Substitutions in a minibinder against an Epilithonimonas Por secretion system C-terminal sorting domain-containing protein

Target sequence: MVTLAADNSGKNGILIYKDNENFIVKSENNLDEVSVYDTVGRLIYISKNAKKEVLINKNNLPEGMYIIKAISRNTTITKKVLK

Starting binder sequence: SNKMIAAIILAILEALFKEFIDYLERKAKEQGDEDGNGPLTDSENKMAIALIDAQEKYRKLAAQ

In silico complex, binder last:
């Protein structure tokens, strides 16, 4: 199990990290949108369900750096995550 | 046609996005960030959002 506690916002209570199976987005408030973009900026995953936790299975994704966008309470944060 | 022009712009944006990702990967290596999970700076964050928004716009226009 690998847990990385860093995010690029902190101030909005949104935490983006990964474990062996998933990219993980957690938030103190409902997540209005979570999107994942590949190395050329193509949208490969989107969730618009108002949840406080979103799991994105990464097992079938190619190796590379992904950008994860999370929107909550009119705040947008993005984070790079290497698979 | 407008569809063809949008497709050309999208291809340019995808190339720019790839250059941005390559930059982030090089920066992560220089900083010893083996997992590549370090935070983005505010300007990198704004750049990521701007590129994503532009690509989404032109992806829609190219698909019409």
């Amino acid at each position: 199990m690998v847990t990385l506690a860093a995010d690029n916002s902190g101030k909005n209570g949104i935490l983006i990290y990964k474990d062996n199976e998933n990219f993980i987005v957690k938030s103190e408030n409902n997540l209005d949108e979570v999107s994942v973009y590949d190395t050329v900026g193509r949208l490969i995953y989107i969730s618009k369900n108002a949840k406080k936790e979103v799991l994105i299975n990464k097992n079938n994704l190619p190796e590379g750096m992904y950008i994860i966008k999370a929107i909550s309470r009119n705040t947008t944060i993005t984070k790079k995550v290497l698979k | 046609s407008n569809k063809m022009i949008a497709a050309i712009i999208l291809a340019i944006l995808e190339a720019l996005f790839k250059e941005f990702i390559d930059y982030l990967e090089r920066k992560a290596k220089e900083q010893g960030d083996e997992d590549g999970n370090g935070p983005l700076t505010d300007s990198e964050n704004k750049m990521a959002i701007a590129l994503i928004d532009a690509q989404e716009k032109y992806r829609k226009l190219a698909a019409q």

The site comprised a set of target strands, including M65, I67 and T76 through L82, and a target loop running from D38 to L43. The 64-residue binder met it with two helices and the loop between them. All structures and outcomes here were computed, and none was measured. Each variant was compared with the parent, meaning the best design up to that point.

The first variant carried I21->L and L40->W and, in comparison to the parent, showed a large loss of predicted affinity. Binder I21, in helix 1, had rested on target T39 and I67, while binder L40, in the loop, had lain against target T78, K79 and K80. No reliable bound arrangement emerged. Tryptophan may have been too bulky, but the two effects could not be separated.

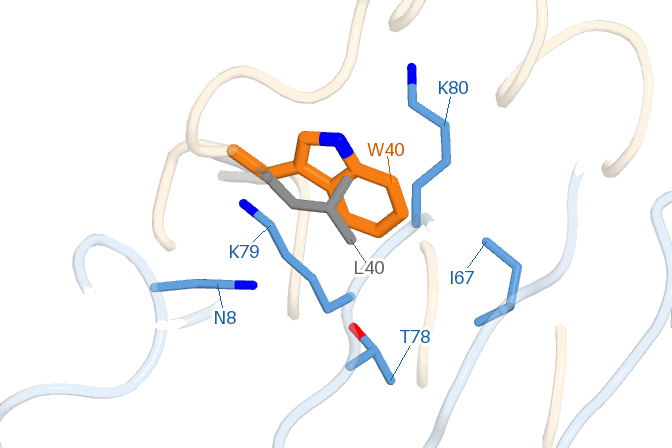
L40->W beside target T78, K79 and K80, with the old side chain gray, the new one orange and target residues blue. Throughout, dashed lines are the polar contacts of just the one model drawn; the text goes by what most predictions agree on, which may be fewer bonds.

Following L24->K in helix 1, the binder was predicted to bind far less tightly. The leucine had packed against target M65 and K80, and with lysine the complex could not be modelled with confidence. A positive charge probably suited neither the nonpolar methionine nor the like-charged K80.

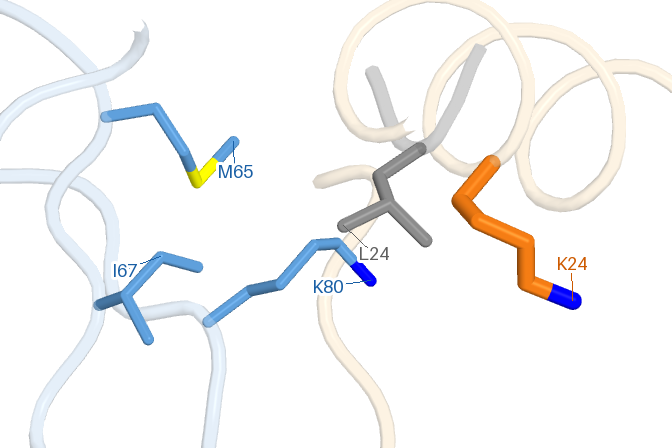
L24->K with target M65, I67 and K80.

Pairing E14->A with E56->F gave a large loss in computed affinity. Binder E14, in helix 1, had formed a salt bridge with target R42, and E56, in helix 2, a hydrogen bond with target Y37. Neither new side chain could make those polar interactions. The binder's placement became uncertain, and either substitution could have been responsible.

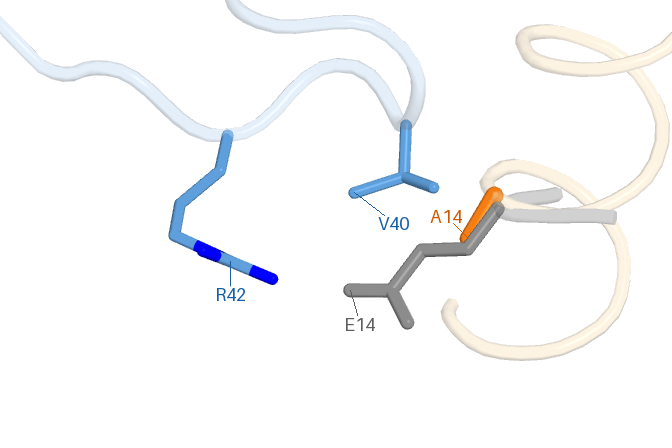
E14->A with target V40 and R42.

After N37->D and Q55->L, the modelled interface was plausibly as stable as before. Binder N37, in the loop, had touched target L4 and hydrogen-bonded to the L82 backbone; aspartate instead made a backbone hydrogen bond with target K79. In helix 2, leucine kept the glutamine's contact with target G41 but could not bond to the V40 backbone. The salt bridge from binder E14 also disappeared, suggesting it was dispensable here. The parent was retained.

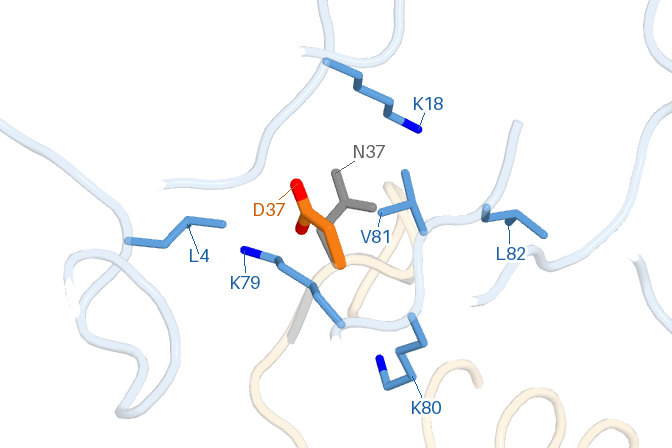
N37->D with target L4, K18 and K79 through L82.

The combination of D35->R and I52->Y was predicted to make a much worse binder. Binder D35, in the loop, had only grazed target L4, K18 and L82, while I52, in helix 2, had leaned on target Y37. No dependable complex was obtained. Charge reversal near K18 or crowding by the tyrosine might have contributed, but neither was tested alone.

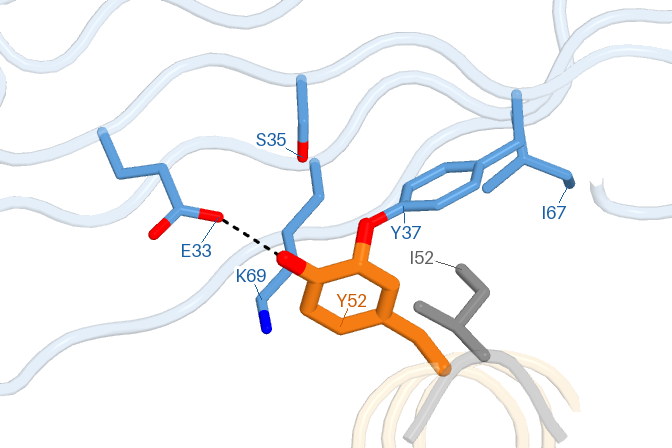
I52->Y with target S35, Y37, I67 and K69.

Relative to the parent, the binder carrying D35->N and L40->Y showed a steep drop in predicted affinity. It had no well-defined position on the target. Asparagine removed a negative charge near target K18, and tyrosine put a ring where leucine had fitted against target T78 through K80. Both loop positions had now changed twice, always with a partner, so the cause stayed open.

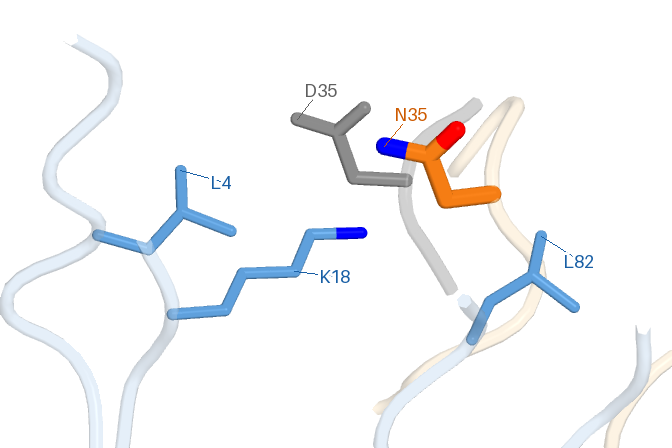
D35->N, laid onto the earlier design's pose, with target L4, K18 and L82.

Following N37->V, the binder was expected to bind more tightly. Valine gave up the asparagine's contacts with target L4 and L82 and settled against target Y17 and V81. Binder G38 now bonded to target K80 backbone to backbone, replacing the earlier bonds from G36 and G38, while binder R59 lost its bond to target G41. Valine is nonpolar and favors extended backbones, which may have helped the loop lie along the target strand. This variant became the parent.

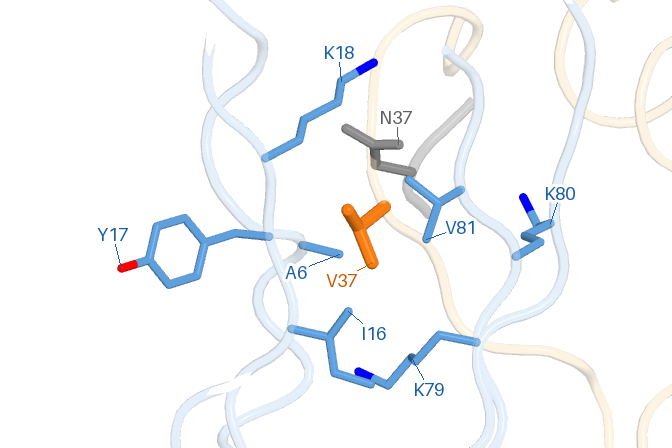
N37->V with target I16, Y17, K18, K80 and V81.

Together, I21->N and E25->M in helix 1 gave a gain in computed affinity. Binder N21 kept the contact with target T39, traded I67 for M65, and hydrogen-bonded to the M65 backbone, as binder E25 had done in the parent. M25 still packed against M65 and also reached target L82. The pair seemed to hand the polar role to position 21 while adding nonpolar contact at 25, though neither could be credited alone. Both were carried forward.

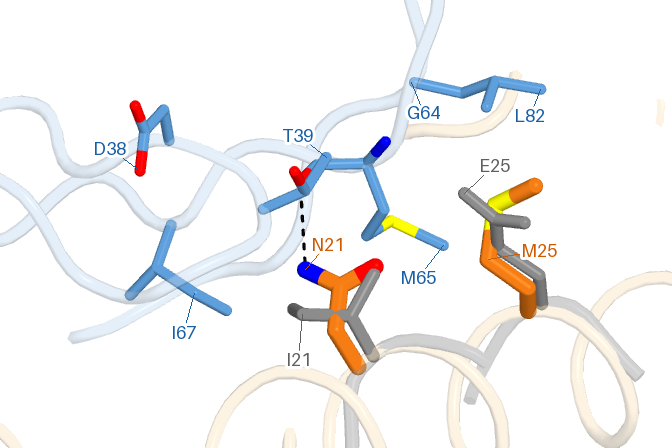
I21->N and E25->M with target T39, G64, M65, I67 and L82.

After F17->L in helix 1, the predicted interface was plausibly far less stable. The phenylalanine had covered target T39, V40 and G41, and the leucine variant found no trustworthy placement. Since both residues are hydrophobic, the broad, flat ring was probably what this target loop required.

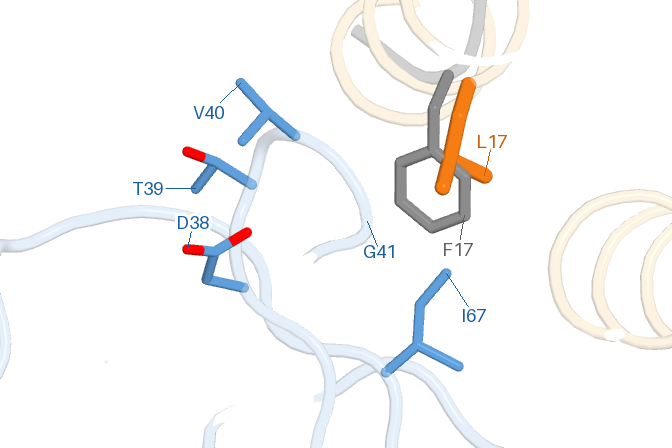
F17->L with target T39, V40, G41 and I67.

The substitution K46->A in helix 2 was probably neutral for predicted binding. Neither lysine nor alanine touched the target consistently, which likely explained the indifference. The parent kept its lysine.

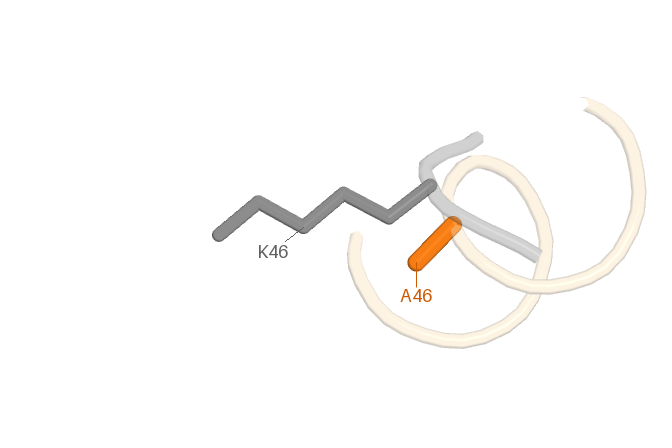
K46->A, with no target residue close enough to be drawn.

Compared with the parent, the binder carrying G38->W showed essentially no change in predicted affinity. Tryptophan preserved this loop position's backbone bond with target K80 and added packing against M65, K80 and L82. Binder L24 gained contact with target K80 and M25 with target G64, but binder D35 lost a backbone hydrogen bond with target K18. Gains and losses may have cancelled, and glycine was kept.

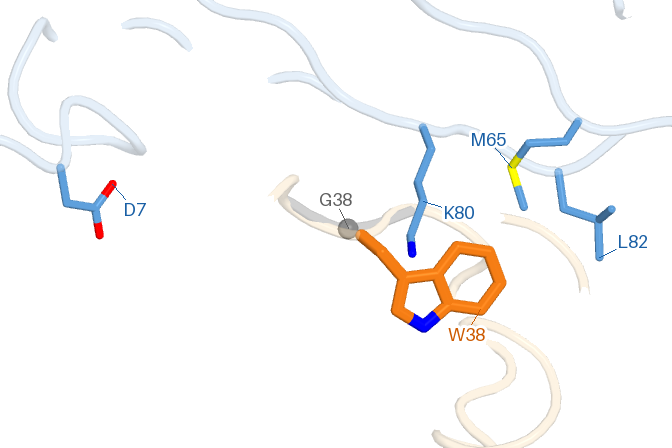
G38->W with target D7, M65, K80 and L82.

With E14->D and N21->D, the binder was predicted to hold the target much less tightly. No convincing complex formed. The shorter acid at binder position 14 might not have reached target R42, although that bridge had been lost before without penalty. Aspartate at 21 lacked the amide that could donate a hydrogen bond to the target M65 backbone and put a charge beside it. That seemed the likelier cause, but it was not isolated.

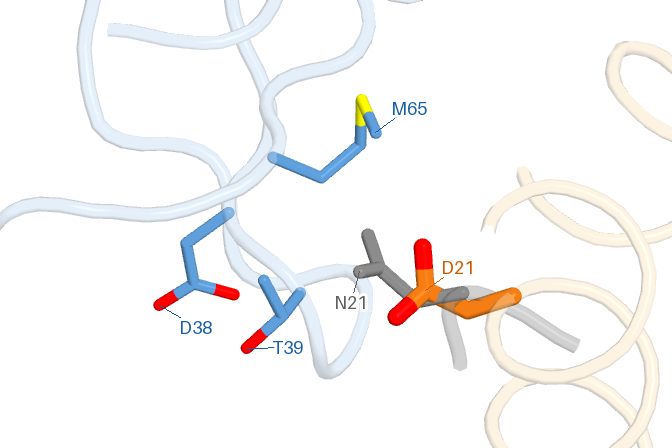
N21->D with target D38, T39 and M65.

Combining G38->Y with Q55->N produced a large loss in computed affinity. Tyrosine kept the backbone bond with target K80 and packed against that residue, whereas the shorter asparagine lost the bond to target V40 and only brushed V40 and G41. The binder shifted, bringing its L24 against target K80 and its R59 against target R42, and breaking the E14 salt bridge. Tryptophan at 38 and leucine at 55 had each appeared in neutral variants, so neither ring bulk nor the missing bond clearly explained the result.

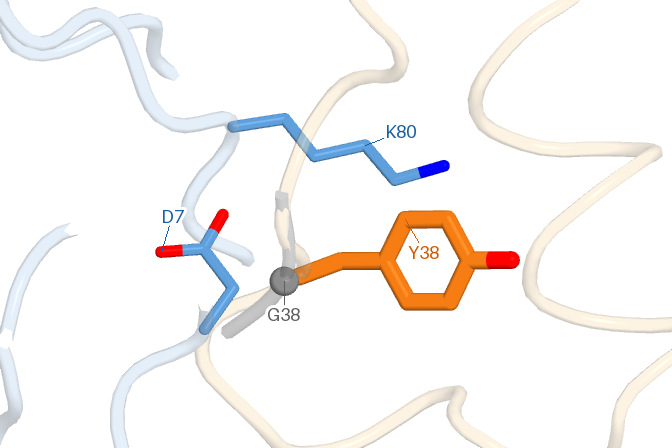
G38->Y with target D7 and K80.

After M25->W, the modelled interface was plausibly less stable. Tryptophan touched the same target residues as methionine, M65 and L82, so the contacts did not account for the decline. A flexible chain may simply have fitted there better than a rigid ring.

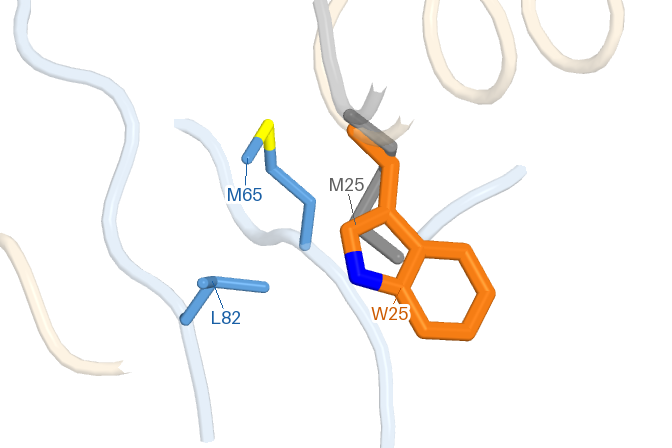
M25->W with target M65 and L82.

The substitution N45->H in helix 2 probably made a better binder, according to the prediction. Histidine retained the asparagine's hydrogen bond with target T78 and also lay against T76, I77 and T78. Nearby, binder I49 gained contact with target K69 and T78. The imidazole apparently covered more of the strand while still satisfying the threonine. This variant became the parent.

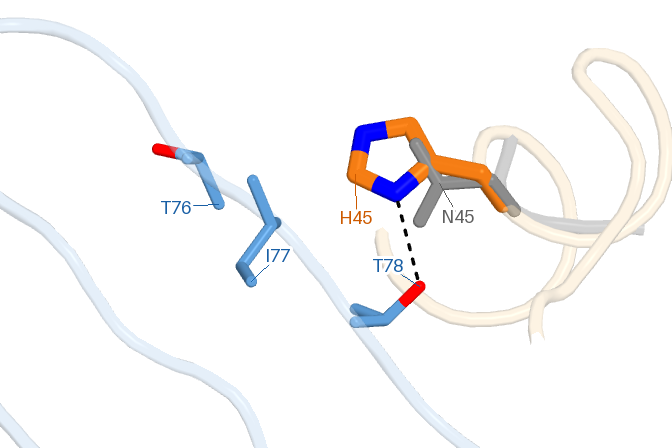
N45->H with target T76, I77 and T78.

Against this parent, the binder carrying E34->D showed about the same predicted affinity. The loop glutamate had scarcely reached target L82, and the shorter aspartate made no lasting contact. Little seemed to depend on this marginal position, and the substitution was not adopted.

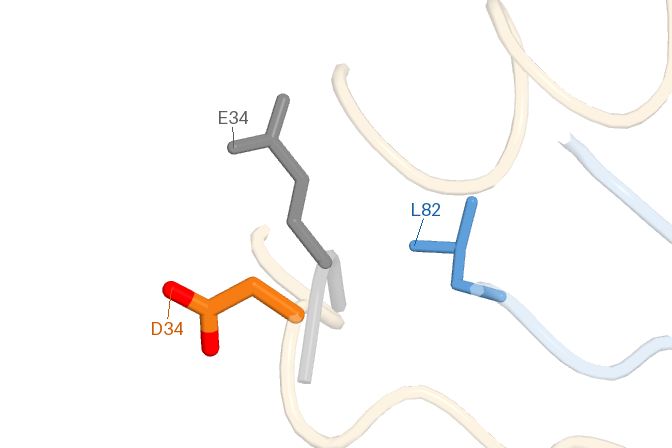
E34->D with target L82.

Following L40->N, the binder was expected to bind far more weakly. Leucine's packing against target T78 and K80 gave way to hydrogen bonds with T78 and its backbone. Binder D35, P39 and H45 picked up contacts with target K18, K80 and T76, respectively. However, binder V37 left target I16 and Y17, and binder G38 lost its backbone pairing with K80. Leucine probably held the loop in place through a nonpolar fit that the new hydrogen bonds could not replace.

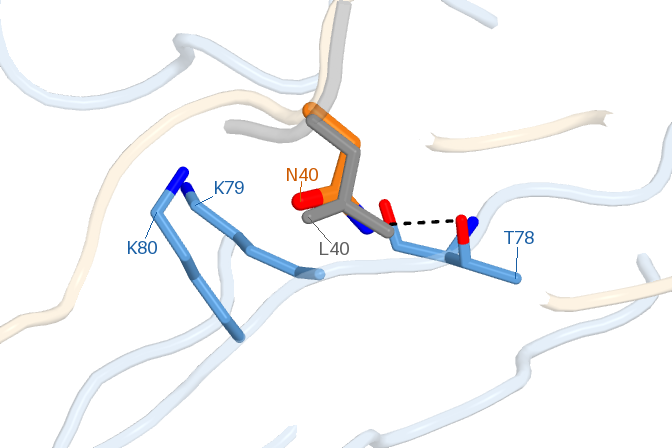
L40->N with target T78, K79 and K80.

The best design overall carried I21->N, E25->M, N37->V and N45->H. Its interface was modelled with confidence, and it was predicted to bind far better than the starting design.

Final binder sequence: SNKMIAAIILAILEALFKEFNDYLMRKAKEQGDEDGVGPLTDSEHKMAIALIDAQEKYRKLAAQ

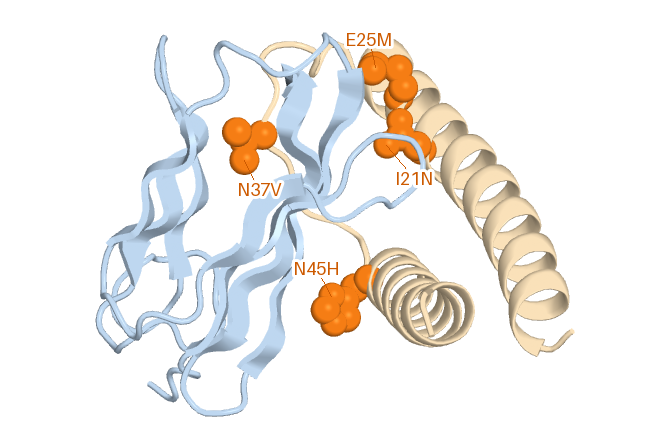
The whole final complex, with the target pale blue, the binder pale orange and side chains that differ from the start as orange spheres.

The predictions favored a binder loop running along target K80 through L82, with backbone pairing from binder G36 and G38. They favored a small, branched nonpolar residue at binder position 37, against target I16, Y17, K18 and V81, and leucine at 40, against target T78 and K80. Every variant that replaced that leucine fared much worse, although only asparagine was tested alone.

In binder helix 1, the predictions favored an aromatic ring at 17 over target T39 through G41 and a nonpolar residue at 24 beside target K80. Around target M65, they preferred a neutral amide at 21 paired with a flexible methionine at 25. In helix 2, they favored histidine at 45, able both to pack on and to hydrogen-bond with target T78. Binder I49, I52 and Q55 completed that side of the interface, though their individual worth was not established.

The predictions argued against a smaller aliphatic residue at 17, a positive charge at 24, a bulky ring at 25 and a small polar residue at 40. The substitutions tried at peripheral positions 34 and 46 made little difference, and added contacts helped only in some cases, as the neutral tryptophan at 38 showed.